# Designing a minibinder for an SRPBCC domain-containing protein

The target is an SRPBCC domain-containing protein from Bacteroidota.

Target sequence: MFQIFHDVDIKASASDIYKMITTEEGLNIWWTTKSSGTPQINQQYNFYFTDDYDWYARVIDCETDKFINFKLEKADKDWISTSLKFEIIPKDTTTNMLRFEHIGWKQANDHFRRTNFCWGQYLAIMKKWLEK

Starting binder: SRKERLREALLRLKPVVGPRARAVIEEFLEELDSGDFDDDDLGMSDEEFEEYRDFVFSEILKYMARDYMFSR

Structure prediction before any mutation:
């Protein structure tokens, strides 16, 4: 199994970071075109990008302002075995570190390597938005 | 002017991005060109314009990443 890891320091509150990851408004800023869902265990999220890329995930674990773990249920074939974990770790009074993991890849193929770069780009957008 | 500098930056970026990001750039260029009585140099604080500019580039960056992620 292979994993993607990104640690990003963000000068924002844990609550603001958590909202960026868990709310329709937040997700639509940095990642999705449209989205829906509730950060509660066993609830399903929609991650809509285009009609060809209309994805679904289920919350397998979460705690407000601390972490959320999504299991992909509908996505690209090699994403189906995977999960997305977002963890917010206090660093100091103004800064939290967002620890991101994309877990359960069967192969470190070209799509895995491309996805690794794309996650860096998206998370940088979130960081820039929150720190403005 | 700050509005014209943004317009010039978008024009330089447009030919070097993918199709989804290019479409978004074209929409922002139309918005910038359409607001002659909404003169941004007269009506926006520096902070309000910076927030608008940050929004514009965040949207473009999001669609650039999407062009790369969903390319065939």
């Amino acid at each position: 199994m292979f994993q993607i890891f990104h640690d990003v320091d963000i000068k924002a509150s844990a609550s603001d970071i958590y909202k960026m990851i868990t709310t329709e408004e937040g997700l639509n800023i940095w990642w999705t075109t449209k989205s829906s869902g509730t950060p509660q265990i066993n609830q399903q999220y929609n991650f809509y990008f285009t009609d060809d890329y209309d994805w679904y995930a289920r919350v397998i674990d979460c705690e407000t302002d601390k972490f959320i773990n999504f299991k992909l249920e509908k996505a690209d074939k090699d994403w189906i075995s995977t999960s997305l974990k977002f963890e917010i770790i206090p660093k100091d009074t103004t800064t939290n570190m967002l620890r991101f993991e994309h877990i359960g890849w069967k192969q470190a193929n070209d799509h895995f390597r491309r996805t690794n770069f794309c996650w860096g780009q998206y998370l940088a957008i979130m960081k820039k938005w929150l720190e403005k | 002017s700050r509005k014209e500098r943004l317009r010039e930056a978008l024009l330089r970026l447009k030919p070097v991005v993918g199709p989804r990001a290019r479409a978004v750039i074209e929409e922002f260029l139309e918005e910038l060109d359409s607001g002659d009585f909404d003169d941004d140099d007269l009506g926006m604080s520096d902070e309000e314009f910076e927030e608008y500019r940050d929004f514009v580039f965040s949207e473009i960056l999001k669609y650039m990443a999407r062009d790369y992620m969903f390319s065939r």

The structures and outcomes described here are computed predictions, plausible but unverified by measurement.

## Helix 1 and the face of helix 3

Trial 1. If the binder adopted E8→S, would the edit be worth keeping for binding purposes?

Result: Not especially; predicted binding barely changes. Position 8 lies in helix 1, where neither glutamate nor serine makes lasting contact with the target. The starting sequence remains the working design, the one each trial builds on and is compared with.

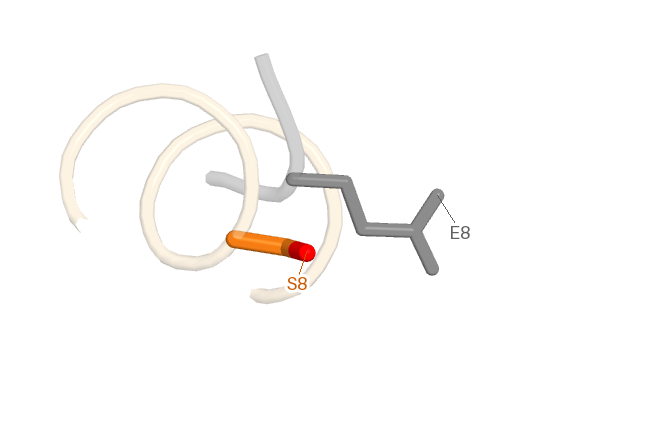
E8→S, with no target residue near enough to draw; close-ups show old side chains in gray, new ones in orange and target residues in blue. Each close-up shows one of several predicted models, with close polar atoms joined by dashes; a bond that most other predictions lack is treated as absent in the text.

Trial 2. How do S58→Y, K62→A, Y68→F and S71→D affect the binder's recognition of the target?

Result: Predicted recognition suffers, and the edits are dropped. All lie in helix 3. In the working design, K62 hydrogen-bonds to the backbone of target N28 and T32 and rests against W30 and W31. Binder Y68 lies on target R114, F117 and C118, while the serines only graze the surface.

The variant has no reliable modelled placement, so its contacts are unknown. Alanine cannot supply lysine's hydrogen bonds, which makes K62→A a suspect, but no edit is isolated.

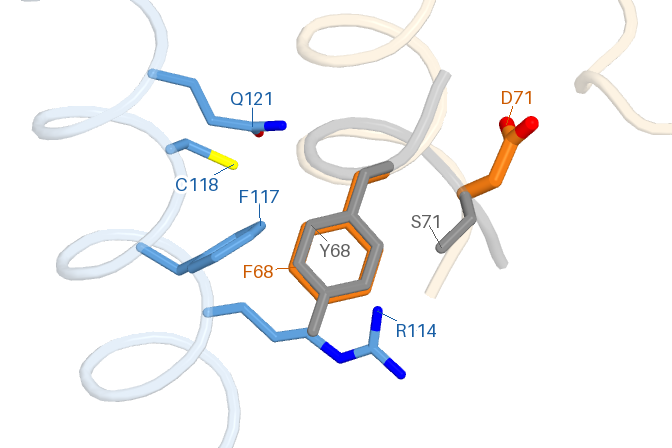
Y68→F and S71→D with target R114, F117, C118 and Q121.

Trial 3. Do F55→A and F70→M leave the target bound more firmly than the working design does?

Result: No, about as firmly in the prediction, and neither is kept. Both sit in helix 3. Alanine at 55 still touches target W129, but methionine at 70 meets only Y53, where phenylalanine also reaches F49 and W55.

Binder M69 trades target W55, W79 and Y122 for T115, while binder Y68 and S71 gain hydrogen bonds to target R114. These gains and losses may cancel.

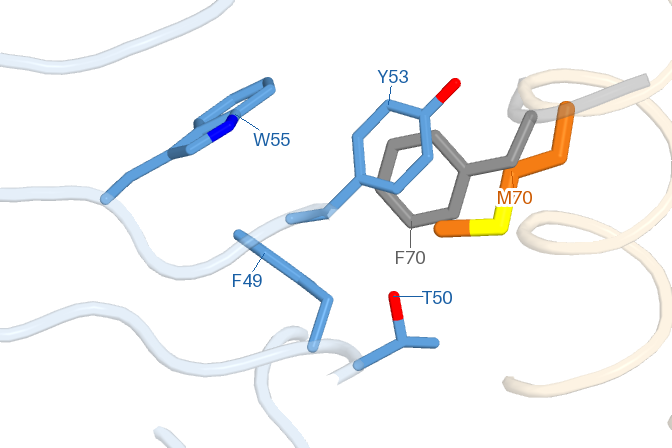
F70→M with target F49, T50, Y53 and W55.

Trial 4. If you tried Y63→F, A65→R, Y68→A and F70→Q, what would you anticipate for binding?

Result: A predicted decline, with no trustworthy bound arrangement, so the edits are discarded. Within helix 3, Y63 only brushes target T33, but A65 sits against target Q121 and Y122, where a long arginine may not fit. The edits at 68 and 70 also remove the rings that cover target F117 and the F49, Y53 and W55 cluster. Crowding and lost hydrophobic contact could both contribute.

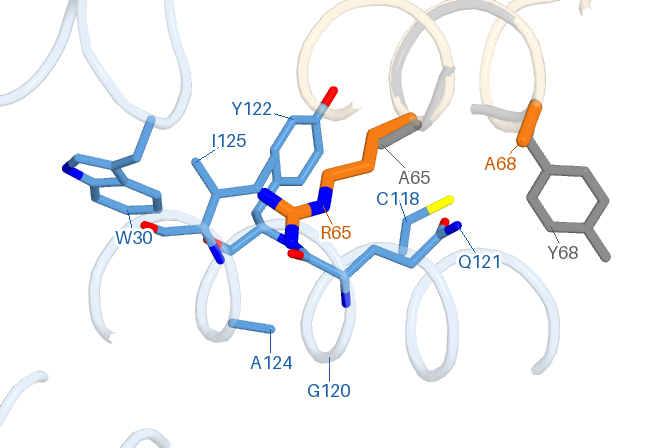
A65→R and Y68→A, laid onto the earlier design's pose, with target W30, C118, G120, Q121, Y122, A124 and I125.

Trial 5. Does the K62→F variant hold on to the target more tightly?

Result: Seemingly not; its predicted grip loosens, and lysine stays. A ring might look well suited to target W30 and W31, yet this single edit leaves the binder without a dependable placement. Lysine offers both a flexible hydrocarbon stem for the tryptophans and an amino group for the backbone of target N28 and T32. Phenylalanine probably falls short because it cannot make those hydrogen bonds.

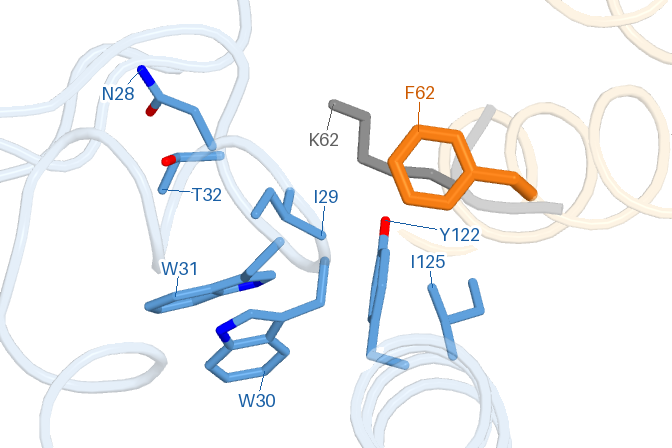
K62→F with target N28, I29, W30, W31, T32, Y122 and I125.

## Around the target's C118, Y122 and K128

Trial 6. Would R66→F and M69→L be worth keeping for binding purposes?

Result: Yes, predicted binding improves, and both enter the working design. In helix 3, R66 hydrogen-bonds to target T33 and the backbone of W31. Phenylalanine gives up those bonds to lie against target F49 and T50, while its backbone keeps the bond to Y122. Leucine at 69 retains target C118 but exchanges W55, W79 and Y122 for H111, R114 and T115.

Binder F70 loses target F49, and the backbones of binder L61 and Y68 gain bonds to target Q121 and R114, respectively. The new side chains plausibly share out the hydrophobic surface better, though their contributions cannot be separated.

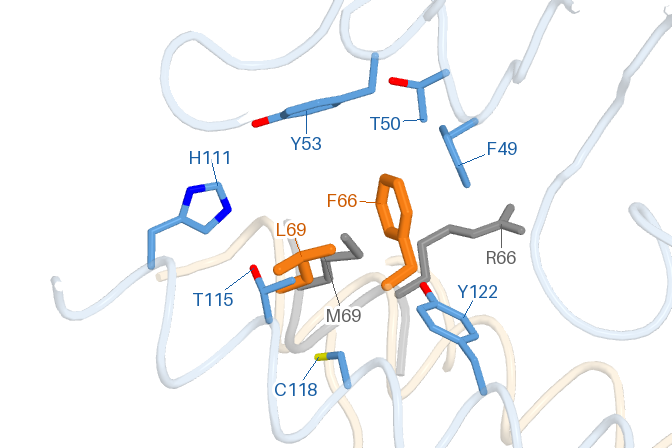
R66→F and M69→L with target F49, T50, Y53, H111, T115, C118 and Y122.

Trial 7. What does A65→T do to recognition of the target?

Result: Predicted recognition improves greatly, and the edit is carried forward. Alanine simply touches target Q121 and Y122. Threonine keeps Y122, reaches C118 and hydrogen-bonds to Q121. Elsewhere, binder L61 loses its backbone bond to Q121, and binder S71 gains a bond to target R114.

This edit stands alone, so it earns the credit. Threonine's methyl group and hydroxyl seem to match a small site that is partly hydrophobic and partly polar.

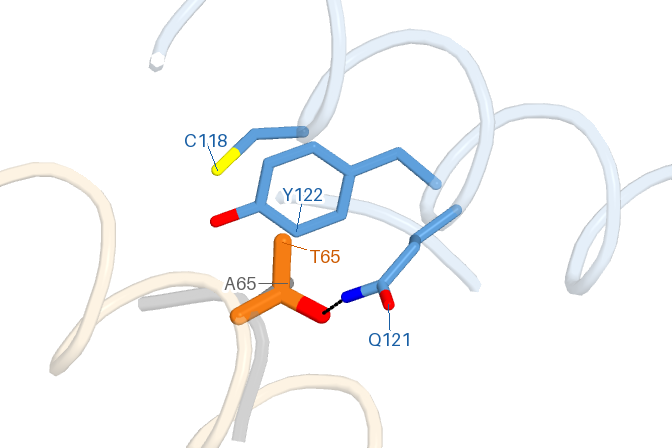
A65→T with target C118, Q121 and Y122.

Trial 8. With V16→I and Y52→F, is the target bound more firmly?

Result: No, the model has it bound about as firmly, and both are set aside. Position 16 is in a loop and 52 is in helix 3. Neither engages the target steadily before or after these conservative substitutions.

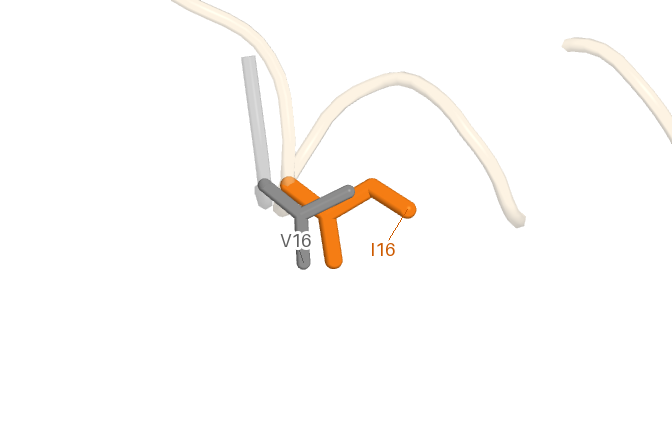
V16→I, with no target residue close enough to draw.

Trial 9. What would you anticipate for binding from S58→G and T65→I?

Result: A predicted decline, so neither is kept. Isoleucine still touches target C118, Q121 and Y122 but cannot hydrogen-bond to Q121. Glycine loses serine's faint contact with target I125 and may also destabilize helix 3.

Binder L69 gains contact with target R114, but binder Y68 leaves target F117, and binder R72 loses its salt bridge to target D76. The outcome fits a preference for a hydroxyl at 65, although glycine could share the blame.

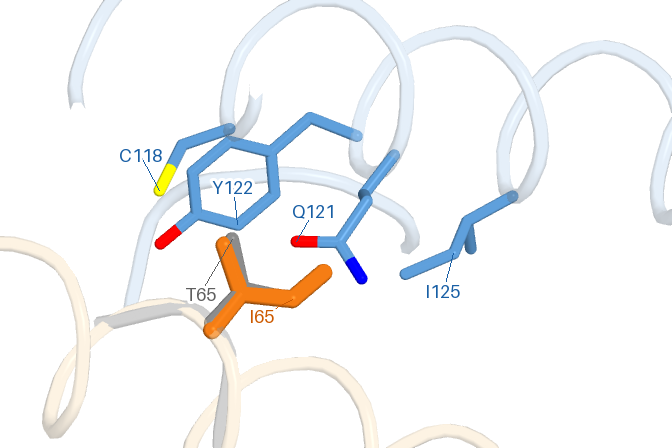
T65→I with target C118, Q121, Y122 and I125.

Trial 10. Does the D54→S variant grip the target more tightly?

Result: Seemingly not; the predicted grip stays similar, and aspartate remains. In helix 3, D54 has no stable target contact, and serine only skims target K128. The salt bridge from binder R72 to target D76 disappears here too, suggesting that it contributes little by itself.

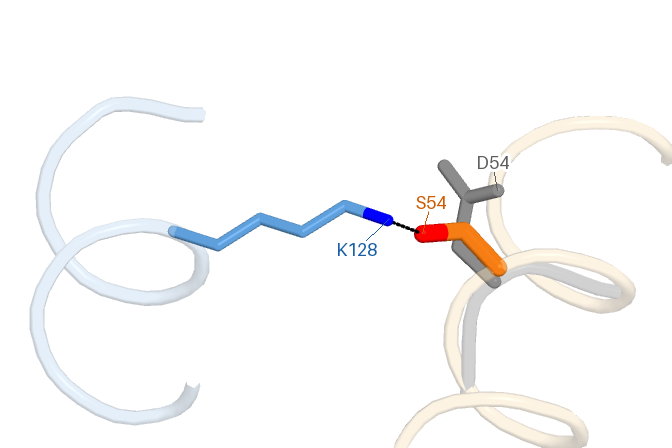
D54→S with target K128.

## Near the target's T50, I125 and residues 28 to 32

Trial 11. If R20→K and K62→I were adopted, would they be worth keeping?

Result: No, predicted binding declines sharply, and both are dropped. At position 20 in helix 2, lysine preserves arginine's charge and its contact with target T50. Isoleucine at 62 touches target W30 and I125 but loses W31 and the hydrogen bonds to the backbone of N28 and T32. It is the likelier cause, since alanine and phenylalanine, which also lack an amino group on the side chain, appear in the earlier declines.

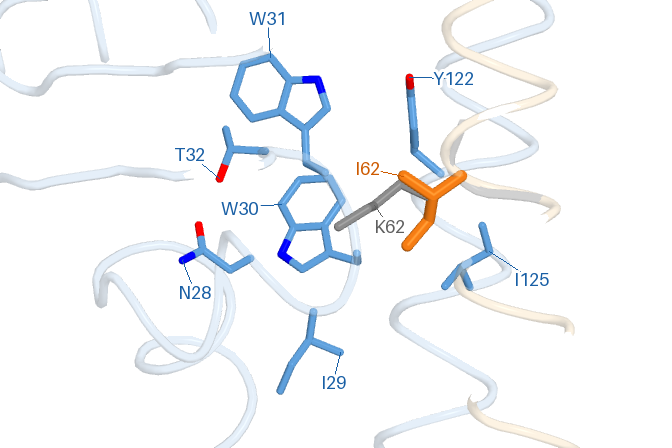
K62→I with target N28, I29, W30, W31, T32, Y122 and I125.

Trial 12. How do R20→E, F55→A, E59→Q and F70→M together affect recognition?

Result: Predicted recognition improves, and all four join the working design. In helix 3, E59 only grazes target N28 and I29, whereas glutamine hydrogen-bonds to the backbone of I29. Its amide can donate a hydrogen bond, which a charged glutamate cannot.

Position 20 keeps target T50 despite the charge reversal, and 55 now has no lasting contact with either side chain. Methionine at 70 retains target Y53 and W55 but loses D76 and H111, and binder L69 also loses H111.

F55→A and F70→M make little difference in trial 3, which points toward Q59 or E20. The surrounding sequence has changed since then, however, so no single edit can claim the gain.

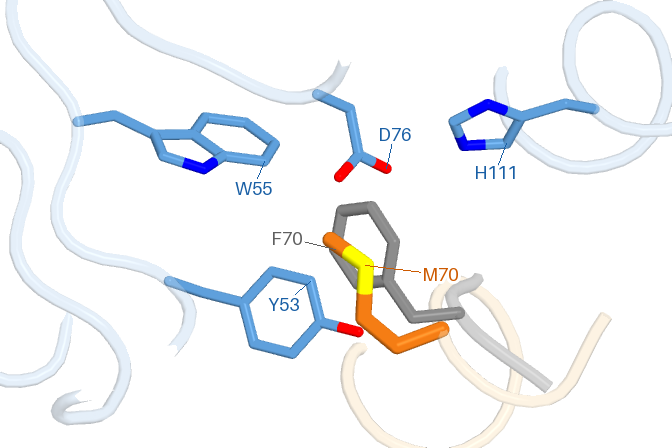
F70→M with target Y53, W55, D76 and H111.

Trial 13. Do D46→E and L61→A leave the target held more firmly?

Result: No, less firmly in the prediction, so they are discarded. Both lie in helix 3, where position 46 has no steady target contact with either acid. Position 61 touches target I125 before and after, so the contacts alone do not explain the decline. Alanine may simply cover less of that hydrophobic side chain than leucine does.

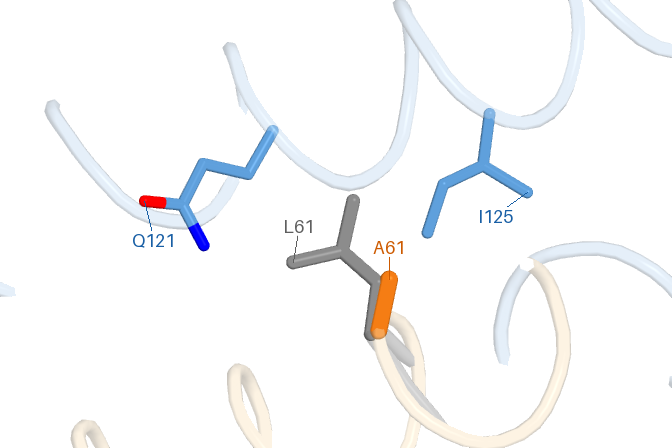
L61→A with target Q121 and I125.

Trial 14. If you tried D54→S in the present working design, what would you anticipate?

Result: Essentially no predicted change, and aspartate stays. This time D54 brushes target K128 and serine hydrogen-bonds to it, while binder L69 regains target H111. A bond to a flexible lysine may add little, because water can satisfy both partners.

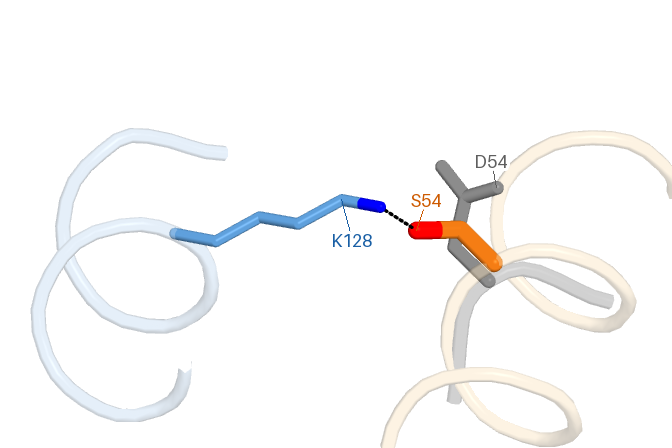
D54→S with target K128.

## Along the helices and loops of the binder

Trial 15. Does the L29→I variant hold the target more tightly?

Result: Seemingly not; its modelled grip is similar, and leucine remains. Neither isomer at this helix 2 position contacts the target steadily. Binder L69 picks up target H111, and binder R72 forms a salt bridge with target D78, without evident benefit.

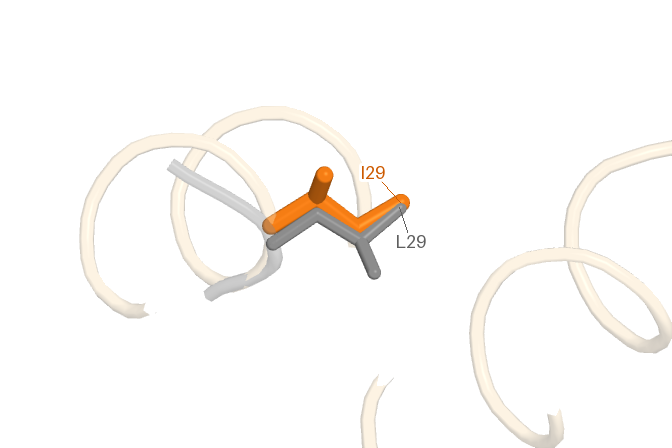
L29→I, with no target residue near enough to show.

Trial 16. Would E50→Q be worth keeping for binding purposes?

Result: Not especially; predicted binding barely moves, and the edit is left out. This is the same substitution made at 59, but position 50, earlier in helix 3, finds no target partner with either side chain. Binder L69 again gains target H111.

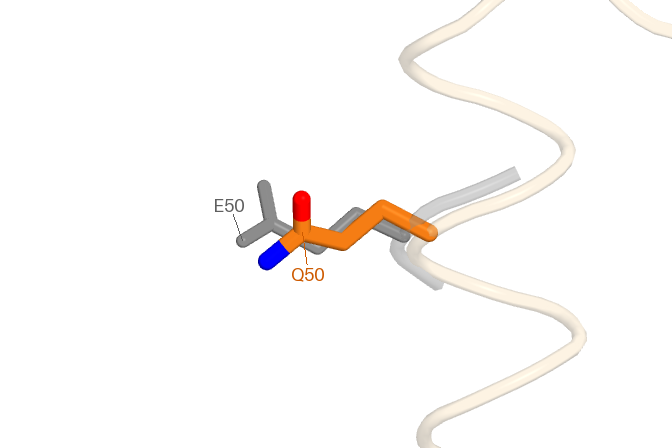
E50→Q, with no target residue within drawing range.

Trial 17. What effect do L61→A and Y68→F have on recognition?

Result: Predicted recognition suffers, and neither is retained. Alanine still touches target I125. Phenylalanine preserves tyrosine's contacts with target R114, F117 and C118, including the bond from its own backbone to R114.

The contacts offer no explanation. Because L61→A also features in the decline of trial 13, the smaller side chain is the natural suspect, though a role for tyrosine's hydroxyl cannot be excluded.

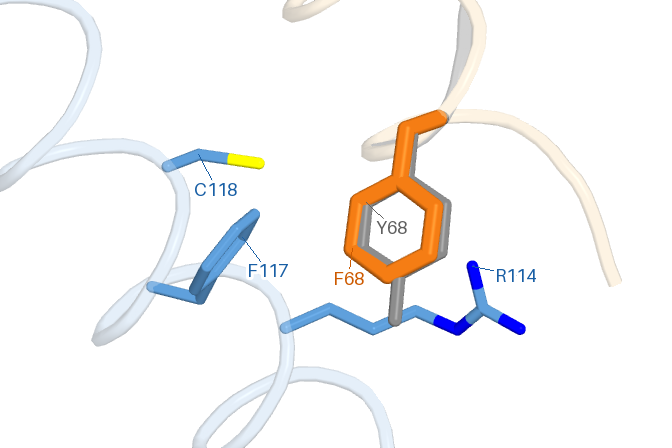
Y68→F with target R114, F117 and C118.

Trial 18. Does K14→R leave the target bound more firmly?

Result: No, about as firmly in the model, so lysine stays. The edit conserves a positive charge in helix 1, with no sustained target contact either way. Binder L69 touches target H111 once more, a contact that accompanies several unrelated edits and seems incidental.

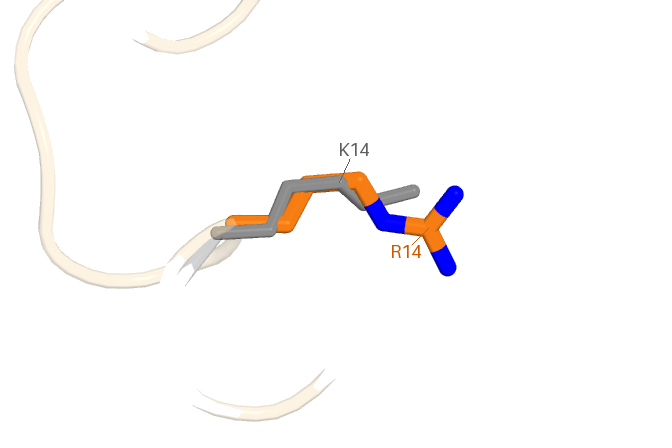
K14→R, with no target residue close enough to appear.

Trial 19. What would you anticipate for binding from D41→L?

Result: Essentially no predicted change, and the edit is not taken up. Replacing an acid with a hydrophobic residue is a large chemical change, but this loop position has no stable contact with the target in either form.

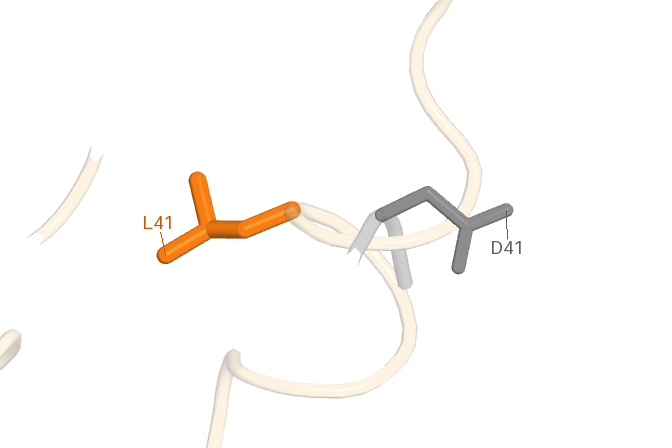
D41→L, with no target residue near enough to draw.

## The whole interface

The best design is the one from trial 12, carrying R20→E, F55→A, E59→Q, A65→T, R66→F, M69→L and F70→M. Its predicted binding is far better than that of the start, and its interface is modelled with confidence.

Final binder: SRKERLREALLRLKPVVGPEARAVIEEFLEELDSGDFDDDDLGMSDEEFEEYRDAVFSQILKYMTFDYLMSR

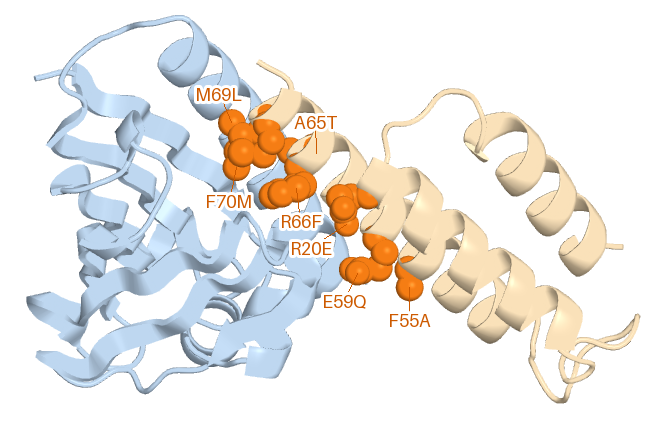
The final complex, with the target in pale blue, the binder in pale orange and side chains that differ from the start as orange spheres.

The predictions favor an interface carried mainly by binder positions 59 to 72, with polar groups placed among hydrophobic contacts. The clearest preferences are lysine at 62, which lies along target W30 and W31 while bonding to the backbone of N28 and T32, and threonine at 65, which fits against target C118 and Y122 while bonding to Q121.

Around these, the predictions favor hydrophobic cover: L61 on target I125, F66 on target F49, T50 and Y53, Y68 on target R114, F117 and C118, and L69 on target R114, T115 and C118. Either methionine or phenylalanine can serve at 70, beside target Y53 and W55. Glutamine at 59 offers a donor to the backbone of target I29, though its separate value is untested. Binder Y63, S71 and R72 add polar contacts with target T33, R114 and D76, respectively.

The predictions argue against a hydrophobic replacement at 62 and, less conclusively, against a bulky residue at 65 or alanine at 61. They show little to gain from serine at 54 or from the edits tried at positions that never meet the target.